# Reshaping an antibody Fv against a helix-turn-helix regulator

The starting design is an antibody Fv set against a helix-turn-helix transcriptional regulator from Nitrobacteraceae. Nothing here has been made or tested, so every structure and binding effect is a prediction.

Target: METLDSPESVRAAFSGPMVKTGRPTARPQRVEAIPGQTGRLKALRAAYGYTEAAAFARFLDIPVQTYNPFENGARLSLPVALQIVRRIPGMTLDYLYFGKPDGLPLDVARRLGLLDPPGKRSS

Starting design: VH: EVKLLESGPGLVAPSESLSITCTISGFSLRWDAVSWIRQPPGKGLEWLGVILPDGFTDFNSLFKSRLSITRDNSKSQVFLEMDSLQTDDTAMYYCAKMVLIGDSDYWGQGTSVTVSS VL: EIVMTQSPKFMSTSIGDRVNITCKATQNVDDFVTWYQQKPGQSPQALIFLASRRYTGVPARFTGSGSGTDFTLTINNVKSEDLADYFCLQQYSSPHTFGSGTKLEIK

In silico complex, binder last:
């Protein structure tokens, strides 16, 4: 039951900061339209030295106001996803949308922290 | 194997300029940022600035008016320039491939710069 | 600019002890905090990235925790080789900023 009607699906879509918890945020947190998307986008840009969203948007040649919503829970648009794939050799839509690392080149997967170090298992 | 090596003048007279070269190997400036950090003797670390893979530079606001970071991708080199040095600019200067995520950070061994008559 | 307030500035401890070093950010930095160890006469070496993840080869007795504004590096079962200065770094917002450092002395 993977539809929006399922309890899991509905809770994920509506699990936001409805309940105040003493958090310091200035506004309610949004539910991620695509689970894990914001974390993957932040990890990706950080892996290429873009610790700020504005710097990554500049690299993608996209206005920062167009890019920022995708790091704040809005569903990643296909045009922006394709631009990321164009500008980062070896990046895949499967990773961006589903977190699947299977098609990533080894050097890209290593940058993202998805592999053990060469010649040594993780300790 | 990722390596970074700083090369600088050692001794600089007050009011003169500093130029340090960071020579890198094992990675590409096209895809990795290089940061500059300094450490005055017996003191903490100060972030100076960064050159991003797309060539954009950013600087610590305290030093912005005196700093320039440039690179030559074909030589695998990054350059730090600092103007109007004073004695409190005496420090160890490092270049680093600093990653927020990944399998490791890499720092050069540093080059010592003394500002003295 | 985001200030990282690190404490304590100095700590003397015994082998086998547990040590906590804290960093407090003036603004939210998510988990974009890196912890560094600097042994005497050496360049800094990264221990922890993304607030809680150990770099390869870092002993399990080093653990990091926190998110948002409050971060802790914990050293369990302190060893003589842990004599060093320790620094936090935020990389959430430019300019990136280090904590002022903690000097750990082993007694």
């Amino acid at each position: 039951m993977e539809t929006l009607d399922s309890p899991e699906s509905v809770r994920a879509a509506f699990s936001g900061p409805m309940v105040k918890t003493g958090r310091p945020t200035a506004r309610p947190q949004r539910v991620e339209a695509i689970p894990g998307q914001t974390g993957r986008l932040k990890a990706l840009r950080a892996a290429y030295g873009y610790t700020e969203a504005a710097a990554f948007a500049r690299f993608l040649d996209i206005p920062v106001q167009t890019y920022n919503p995708f790091e704040n829970g809005a569903r990643l648009s296909l045009p922006v996803a394709l631009q990321i794939v164009r500008r980062i050799p070896g990046m895949t839509l499967d990773y961006l949308y589903f977190g699947k690392p299977d098609g990533l080149p080894l050097d890209v997967a290593r940058r993202l922290g998805l592999l053990d170090p060469p010649g040594k298992r993780s300790s | 194997e990722v390596k970074l090596l700083e090369s600088g003048p050692g001794l600089v007279a007050p009011s003169e300029s500093l130029s340090i070269t960071c020579t890198i190997s094992g990675f590409s400036l096209r895809w990795d940022a290089v940061s500059w950090i300094r450490q005055p003797p017996g003191k903490g670390l100060e972030w100076l600035g960064v050159i991003l893979p797309d060539g954009f530079t950013d600087f610590n606001s305290l030093f912005k008016s005196r700093l320039s970071i440039t690179r030559d991708n074909s030589k695998s080199q990054v350059f730090l320039e600092m103007d109007s040095l004073q004695t409190d600019d005496t420090a160890m200067y490092y270049c680093a491939k600093m990653v927020l995520i990944g399998d490791s950070d890499y720092w050069g061994q540093g080059t010592s710069v003394t500002v003295s008559s | 600019e985001i200030v990282m307030t690190q404490s304590p500035k100095f700590m003397s401890t015994s082998i086998g002890d547990r040590v906590n070093i804290t960093c407090k950010a003036t603004q939210n930095v998510d988990d974009f905090v890196t912890w560094y160890q600097q042994k005497p006469g050496q360049s800094p070496q990264a221990l922890i990235f993304l607030a809680s993840r150990r770099y390869t080869g870092v002993p399990a007795r080093f653990t990091g925790s926190g998110s948002g504004t409050d971060f802790t590096l914990t050293i369990n079962n302190v060893k003589s080789e842990d004599l060093a200065d320790y620094f936090c770094l935020q990389q959430y917002s430019s300019p990136h900023t280090f904590g002022s450092g903690t000097k750990l002395e082993i007694k």

Numbering runs sequentially along each chain. Binder residues are marked VH or VL, and all others are the target's.

In CDR-H1, VH W31 lies against Y48 and P89, while VH D32 forms a salt bridge with R111. CDR-H2 gathers around Y50 and R58, and CDR-H3 covers the helical patch of A43, A46 and A47. The light chain meets K42 and the loop residues T51 and E52. Each round is compared with the parent sequence, meaning the best design so far.

## VH D54E

What happens when VH D54 becomes glutamate? Predicted binding is much weaker. The aspartate rests on Y50, shares a backbone hydrogen bond with it and forms a salt bridge with R58. Glutamate keeps the charge but yields no reliable pose, suggesting that length matters here.

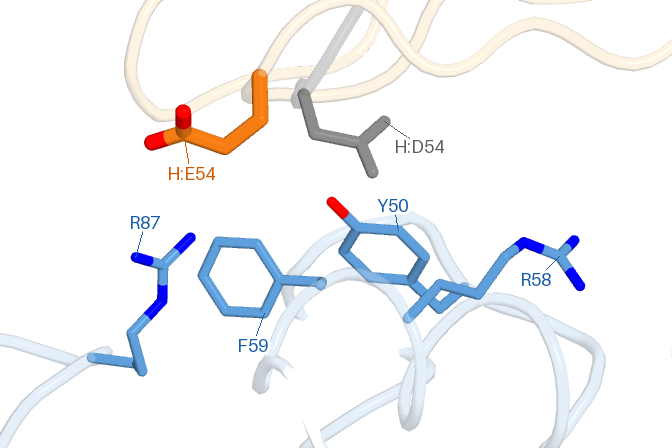
VH D54E near Y50, R58 and F59, with the old side chain gray, the new one orange and target residues blue. In every panel, a dashed line is a polar contact in that particular model; the text follows the consensus of the predictions, so the two can differ.

## VH V99L

How does leucine fare at VH 99? It underperforms in silico. The valine, in CDR-H3, has no lasting target contact, yet the variant cannot be placed with confidence. The effect may be indirect, through loop shape.

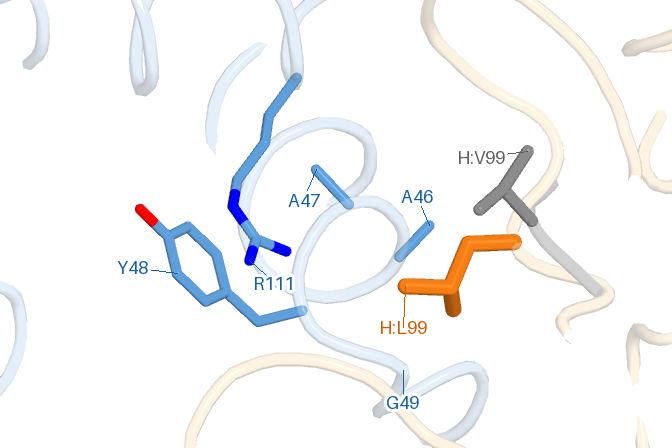
VH V99L, overlaid on the earlier pose, near A46, A47 and Y48.

## VL S93T

What does VL S93T do? Predicted binding is essentially unchanged. This CDR-L3 serine only grazes E52, and threonine hydrogen-bonds to it. The new bond brings no evident benefit, so serine stays.

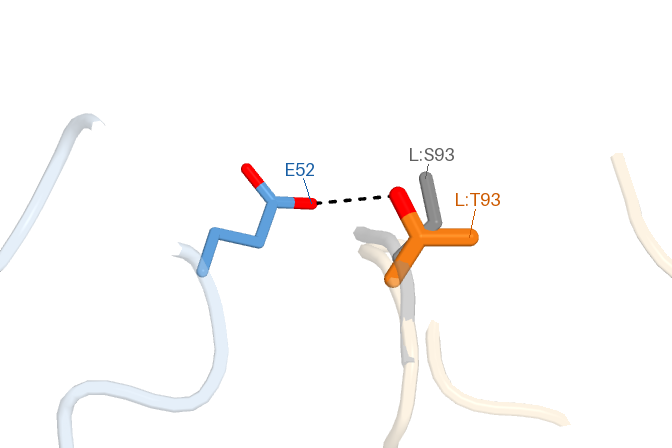
VL S93T beside E52.

## VH F56V

What follows from valine at VH 56? The substitution is predicted to diminish binding. The CDR-H2 phenylalanine leans on R58, whereas the valine variant has no dependable pose. Valine may be too short to cover the arginine.

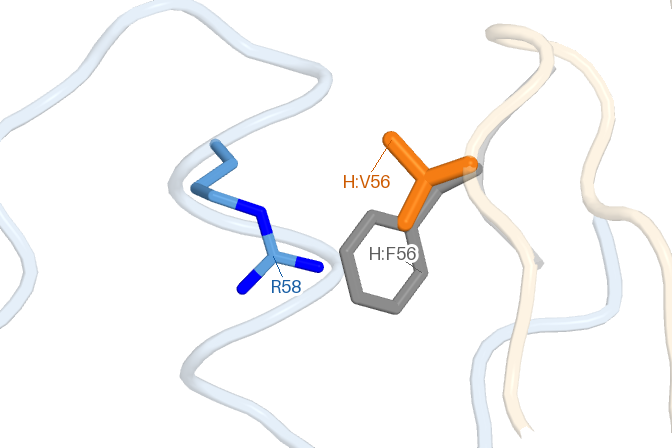
VH F56V beside R58.

## VL Y92R

How does arginine do at VL 92? It outperforms tyrosine in silico and enters the parent sequence. Tyrosine brushes T51 and E52, and arginine brushes only E52. The charges are complementary, but no salt bridge appears, and these faint contacts do not explain the gain.

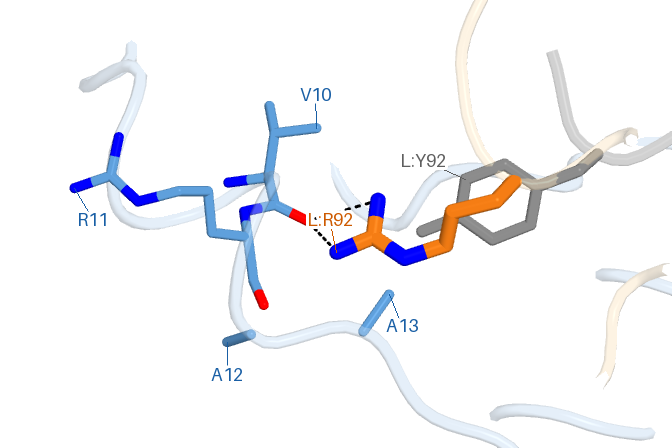
VL Y92R with V10, R11, A12 and A13.

## VH F56P/G102L

What comes of pairing VH F56P with G102L? Together they are predicted to destabilize the complex greatly. Proline still touches R58, and leucine presses on R111, which glycine scarcely reached. The pose shifts: VH D54 gains contacts with Y50 and F59, while VL S94 loses its backbone hydrogen bond to E52. Either substitution could be responsible.

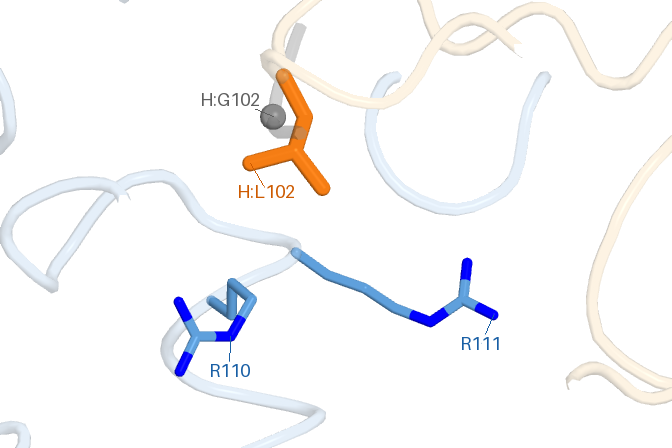
VH G102L near R110 and R111, with the old binder overlaid on the new pose.

## VL D30S/R53L

What is the effect of VL D30S/R53L? Predicted binding is far weaker, and no convincing pose emerges. Neither original residue holds a steady contact in the current parent sequence, although VL D30 pairs with K42 in the starting design. The contacts leave this loss unexplained.

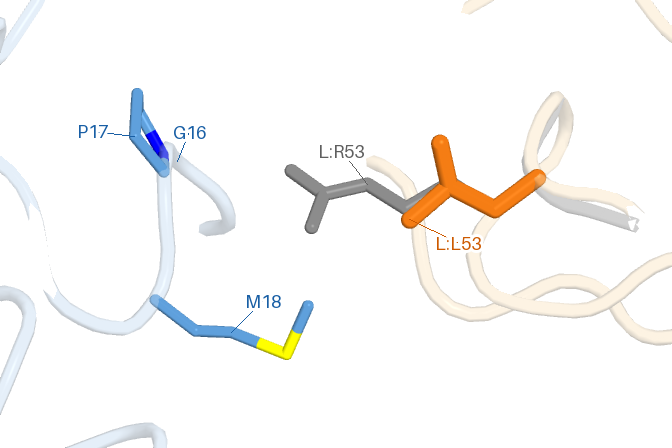
VL R53L, overlaid on the earlier pose, near G16, P17 and M18.

## VH D54F

And phenylalanine at VH 54? It underperforms badly in silico, with no reliable pose. A ring cannot reproduce the salt bridge to R58. Taken with the glutamate result, this suggests that the site needs both small size and negative charge.

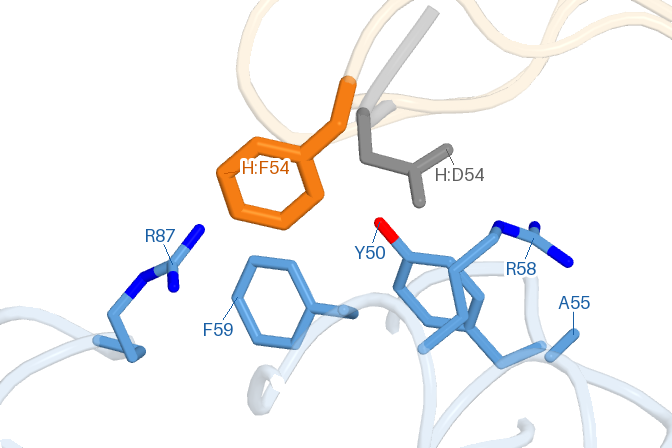
VH D54F, overlaid on the earlier pose, near Y50, R58 and F59.

## VH L100I and VL F32R

How do VH L100I and VL F32R fare together? The pair is predicted to boost binding, and both are carried forward. Isoleucine keeps leucine's contact with A46 and adds G49. In CDR-L1, phenylalanine by now only skims T51, while arginine lightly touches K42, A43 and A46.

The pose moves, giving VH D54 a further hydrogen bond to Y50 and costing VL Q91 and VL S94 their backbone bonds to T51 and E52. A closer heavy-chain fit may outweigh those losses, but neither substitution can be credited alone.

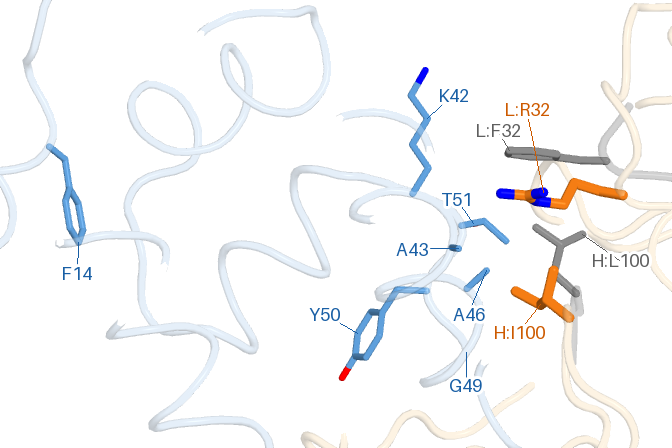
VH L100I and VL F32R near K42, A43, A46, G49 and T51.

## VH G102D and VL R92K

What about VH G102D with VL R92K? Predicted binding falls sharply, and the pose becomes uncertain. The glycine sits lightly against R110, R111 and G113, and the arginine grazes T51. Aspartate might seem suited to the target's arginines, but there may be little room for it. The lysine could also be at fault.

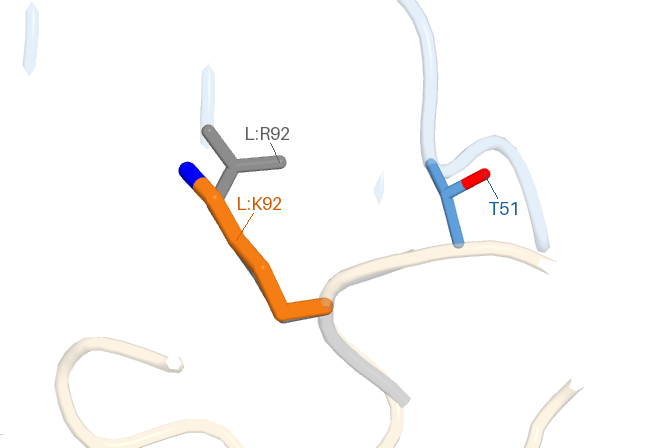
VL R92K, overlaid on the earlier pose, near T51.

## VH D32T/D54E/G102A and VL S94V

What results from VH D32T/D54E/G102A plus VL S94V? The set is predicted to destabilize the complex severely, leaving no trustworthy pose. It removes the charge that pairs with R111, lengthens the acid facing R58 and alters two residues with only slight contacts. VH D54E was costly alone, so it may account for much of the loss.

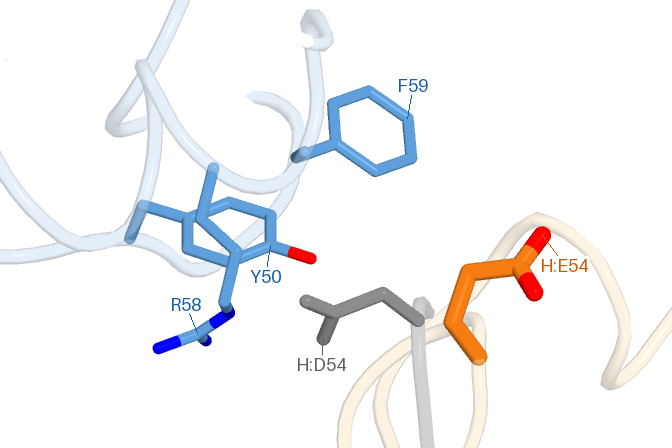
VH D54E, overlaid on the earlier pose, near Y50, R58 and F59.

## VH P53V

How does valine compare with proline at VH 53? Predicted binding is much weaker. Valine keeps the contact with Y50 and reaches F59, but VH W31 loses F59, and VH D54 loses its packing and backbone bond with Y50. Proline's rigid ring probably holds CDR-H2 in shape for its neighbors.

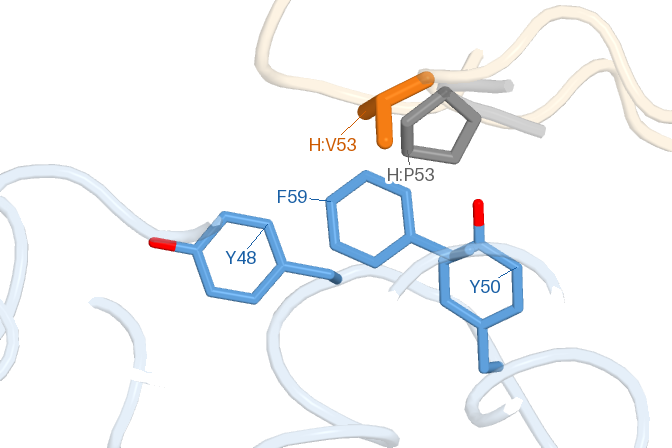
VH P53V among Y48, Y50 and F59.

## VH D32W

What does tryptophan do at VH 32? It is predicted to diminish binding greatly, and the Fv finds no settled placement. The likely cause is trading the salt bridge with R111 for a bulky, neutral ring.

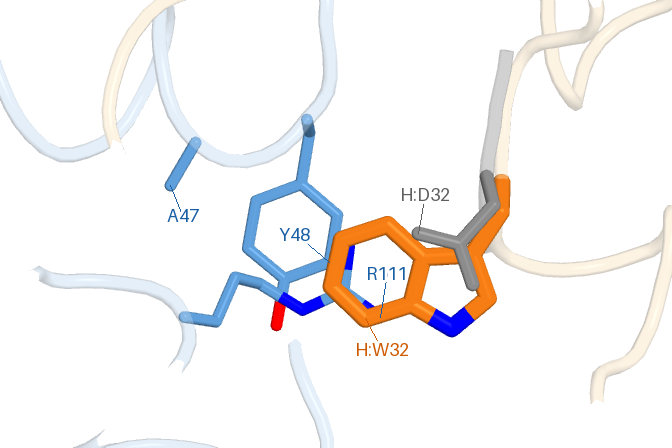
VH D32W, overlaid on the earlier pose, near A47, Y48 and R111.

## VH A33H and VL Q91P

Where does VH A33H with VL Q91P lead? The variant falls far short of the parent sequence in silico. Alanine only brushes Y48 and G49, whereas histidine presses against G49. Proline, like glutamine, hardly meets T51. The pose shifts, perhaps from crowding at G49 or a stiffened CDR-L3.

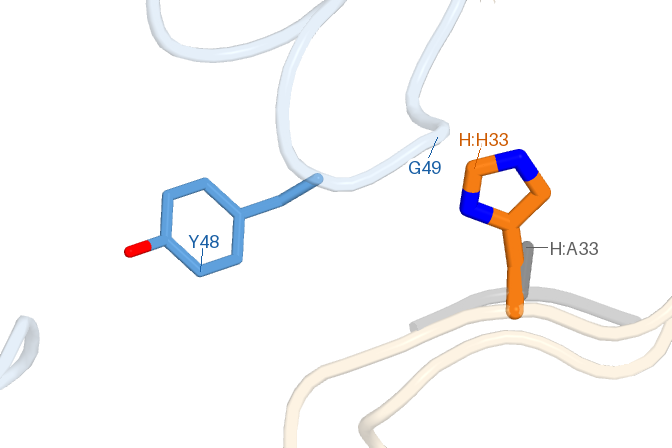
VH A33H beside Y48 and G49.

## VH F56L

How does leucine fare at VH 56? It is predicted to stabilize the complex and joins the parent sequence. Leucine still lies against R58, so a ring seems unnecessary if the side chain reaches farther than valine. VH D54 stops packing on Y50 and VL R53 loses a hydrogen bond to the G113 backbone, so the contacts do not explain the gain.

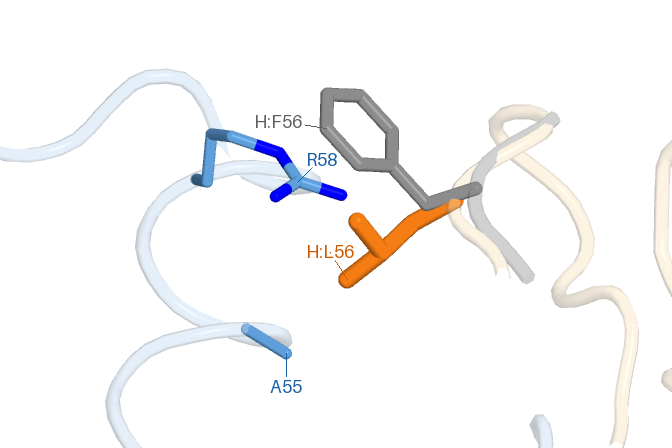
VH F56L near A55 and R58.

## VH R30T/L56F/I101V and VL R92Y

What happens with VH R30T/L56F/I101V and VL R92Y? Predicted binding is stronger, and all four are kept. VH 30 has no steady contact before or after. The restored phenylalanine rests on R58, and the restored tyrosine grazes T51 and E52, as their predecessors do. Valine keeps A46 and A47 but gives up A43.

Elsewhere, VL S93 gains a hydrogen bond to E52, and VH I100 leaves G49. VH D54 packs on Y50 again, while losing a hydrogen bond to it and contact with F59. No single substitution can be credited, and the reversals suggest that earlier gains may depend on context.

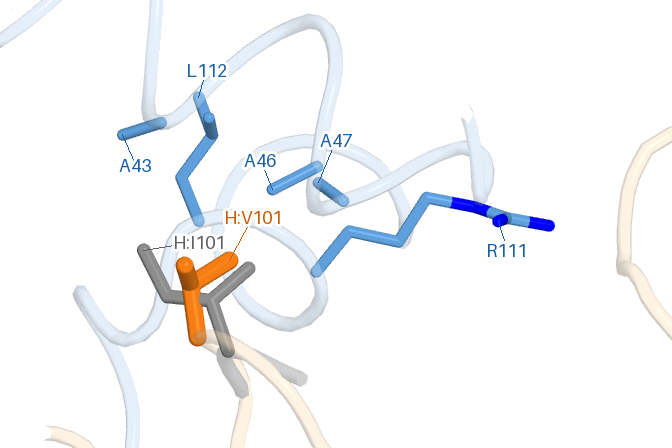
VH I101V near A43, A46 and A47.

## The resulting design

This last variant is the best overall, with a confidently modelled interface and far stronger predicted binding than the start. Its net changes are VH R30T/L100I/I101V and VL F32R.

Final design: VH: EVKLLESGPGLVAPSESLSITCTISGFSLTWDAVSWIRQPPGKGLEWLGVILPDGFTDFNSLFKSRLSITRDNSKSQVFLEMDSLQTDDTAMYYCAKMVIVGDSDYWGQGTSVTVSS VL: EIVMTQSPKFMSTSIGDRVNITCKATQNVDDRVTWYQQKPGQSPQALIFLASRRYTGVPARFTGSGSGTDFTLTINNVKSEDLADYFCLQQYSSPHTFGSGTKLEIK

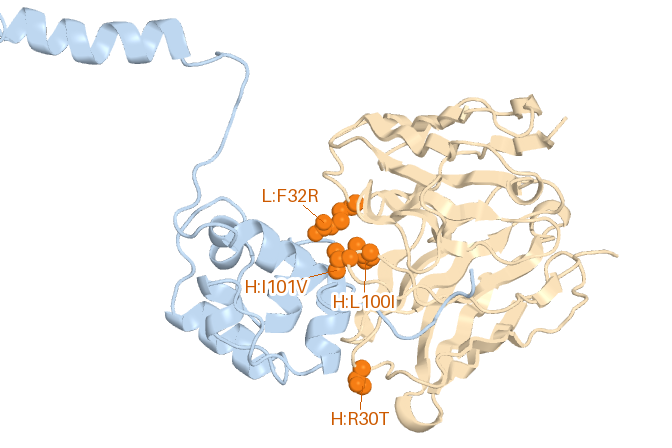
The final complex, with the target pale blue, the binder pale orange and side chains that differ from the start as orange spheres.

## What does this target want from a binder?

The predictions favor aspartates at VH 32 and VH 54, paired with R111 and R58. They favor proline at VH 53 against Y48 and Y50, and leucine or phenylalanine at VH 56 over R58. The best design also keeps VH W31 against Y48, F59 and P89, and VH L52 on Y50.

Branched hydrophobic residues at VH 100 and VH 101 suit the small alanines A46 and A47. Beside them, VH G102 makes a backbone-to-backbone hydrogen bond with R111. The light chain supplies polar contacts: VL R32 and VL R53 to the backbones of K42 and G113, VL S93 and VL S94 to E52, and VL H96 to T51.

The predictions argue against enlarging either key aspartate, placing valine at VH 53 or VH 56, or placing leucine at VH 99. Replacing VH G102 or VH A33 also looks risky, though both are only tried alongside other substitutions. An added contact does not by itself improve predicted binding, especially when neighboring contacts are lost.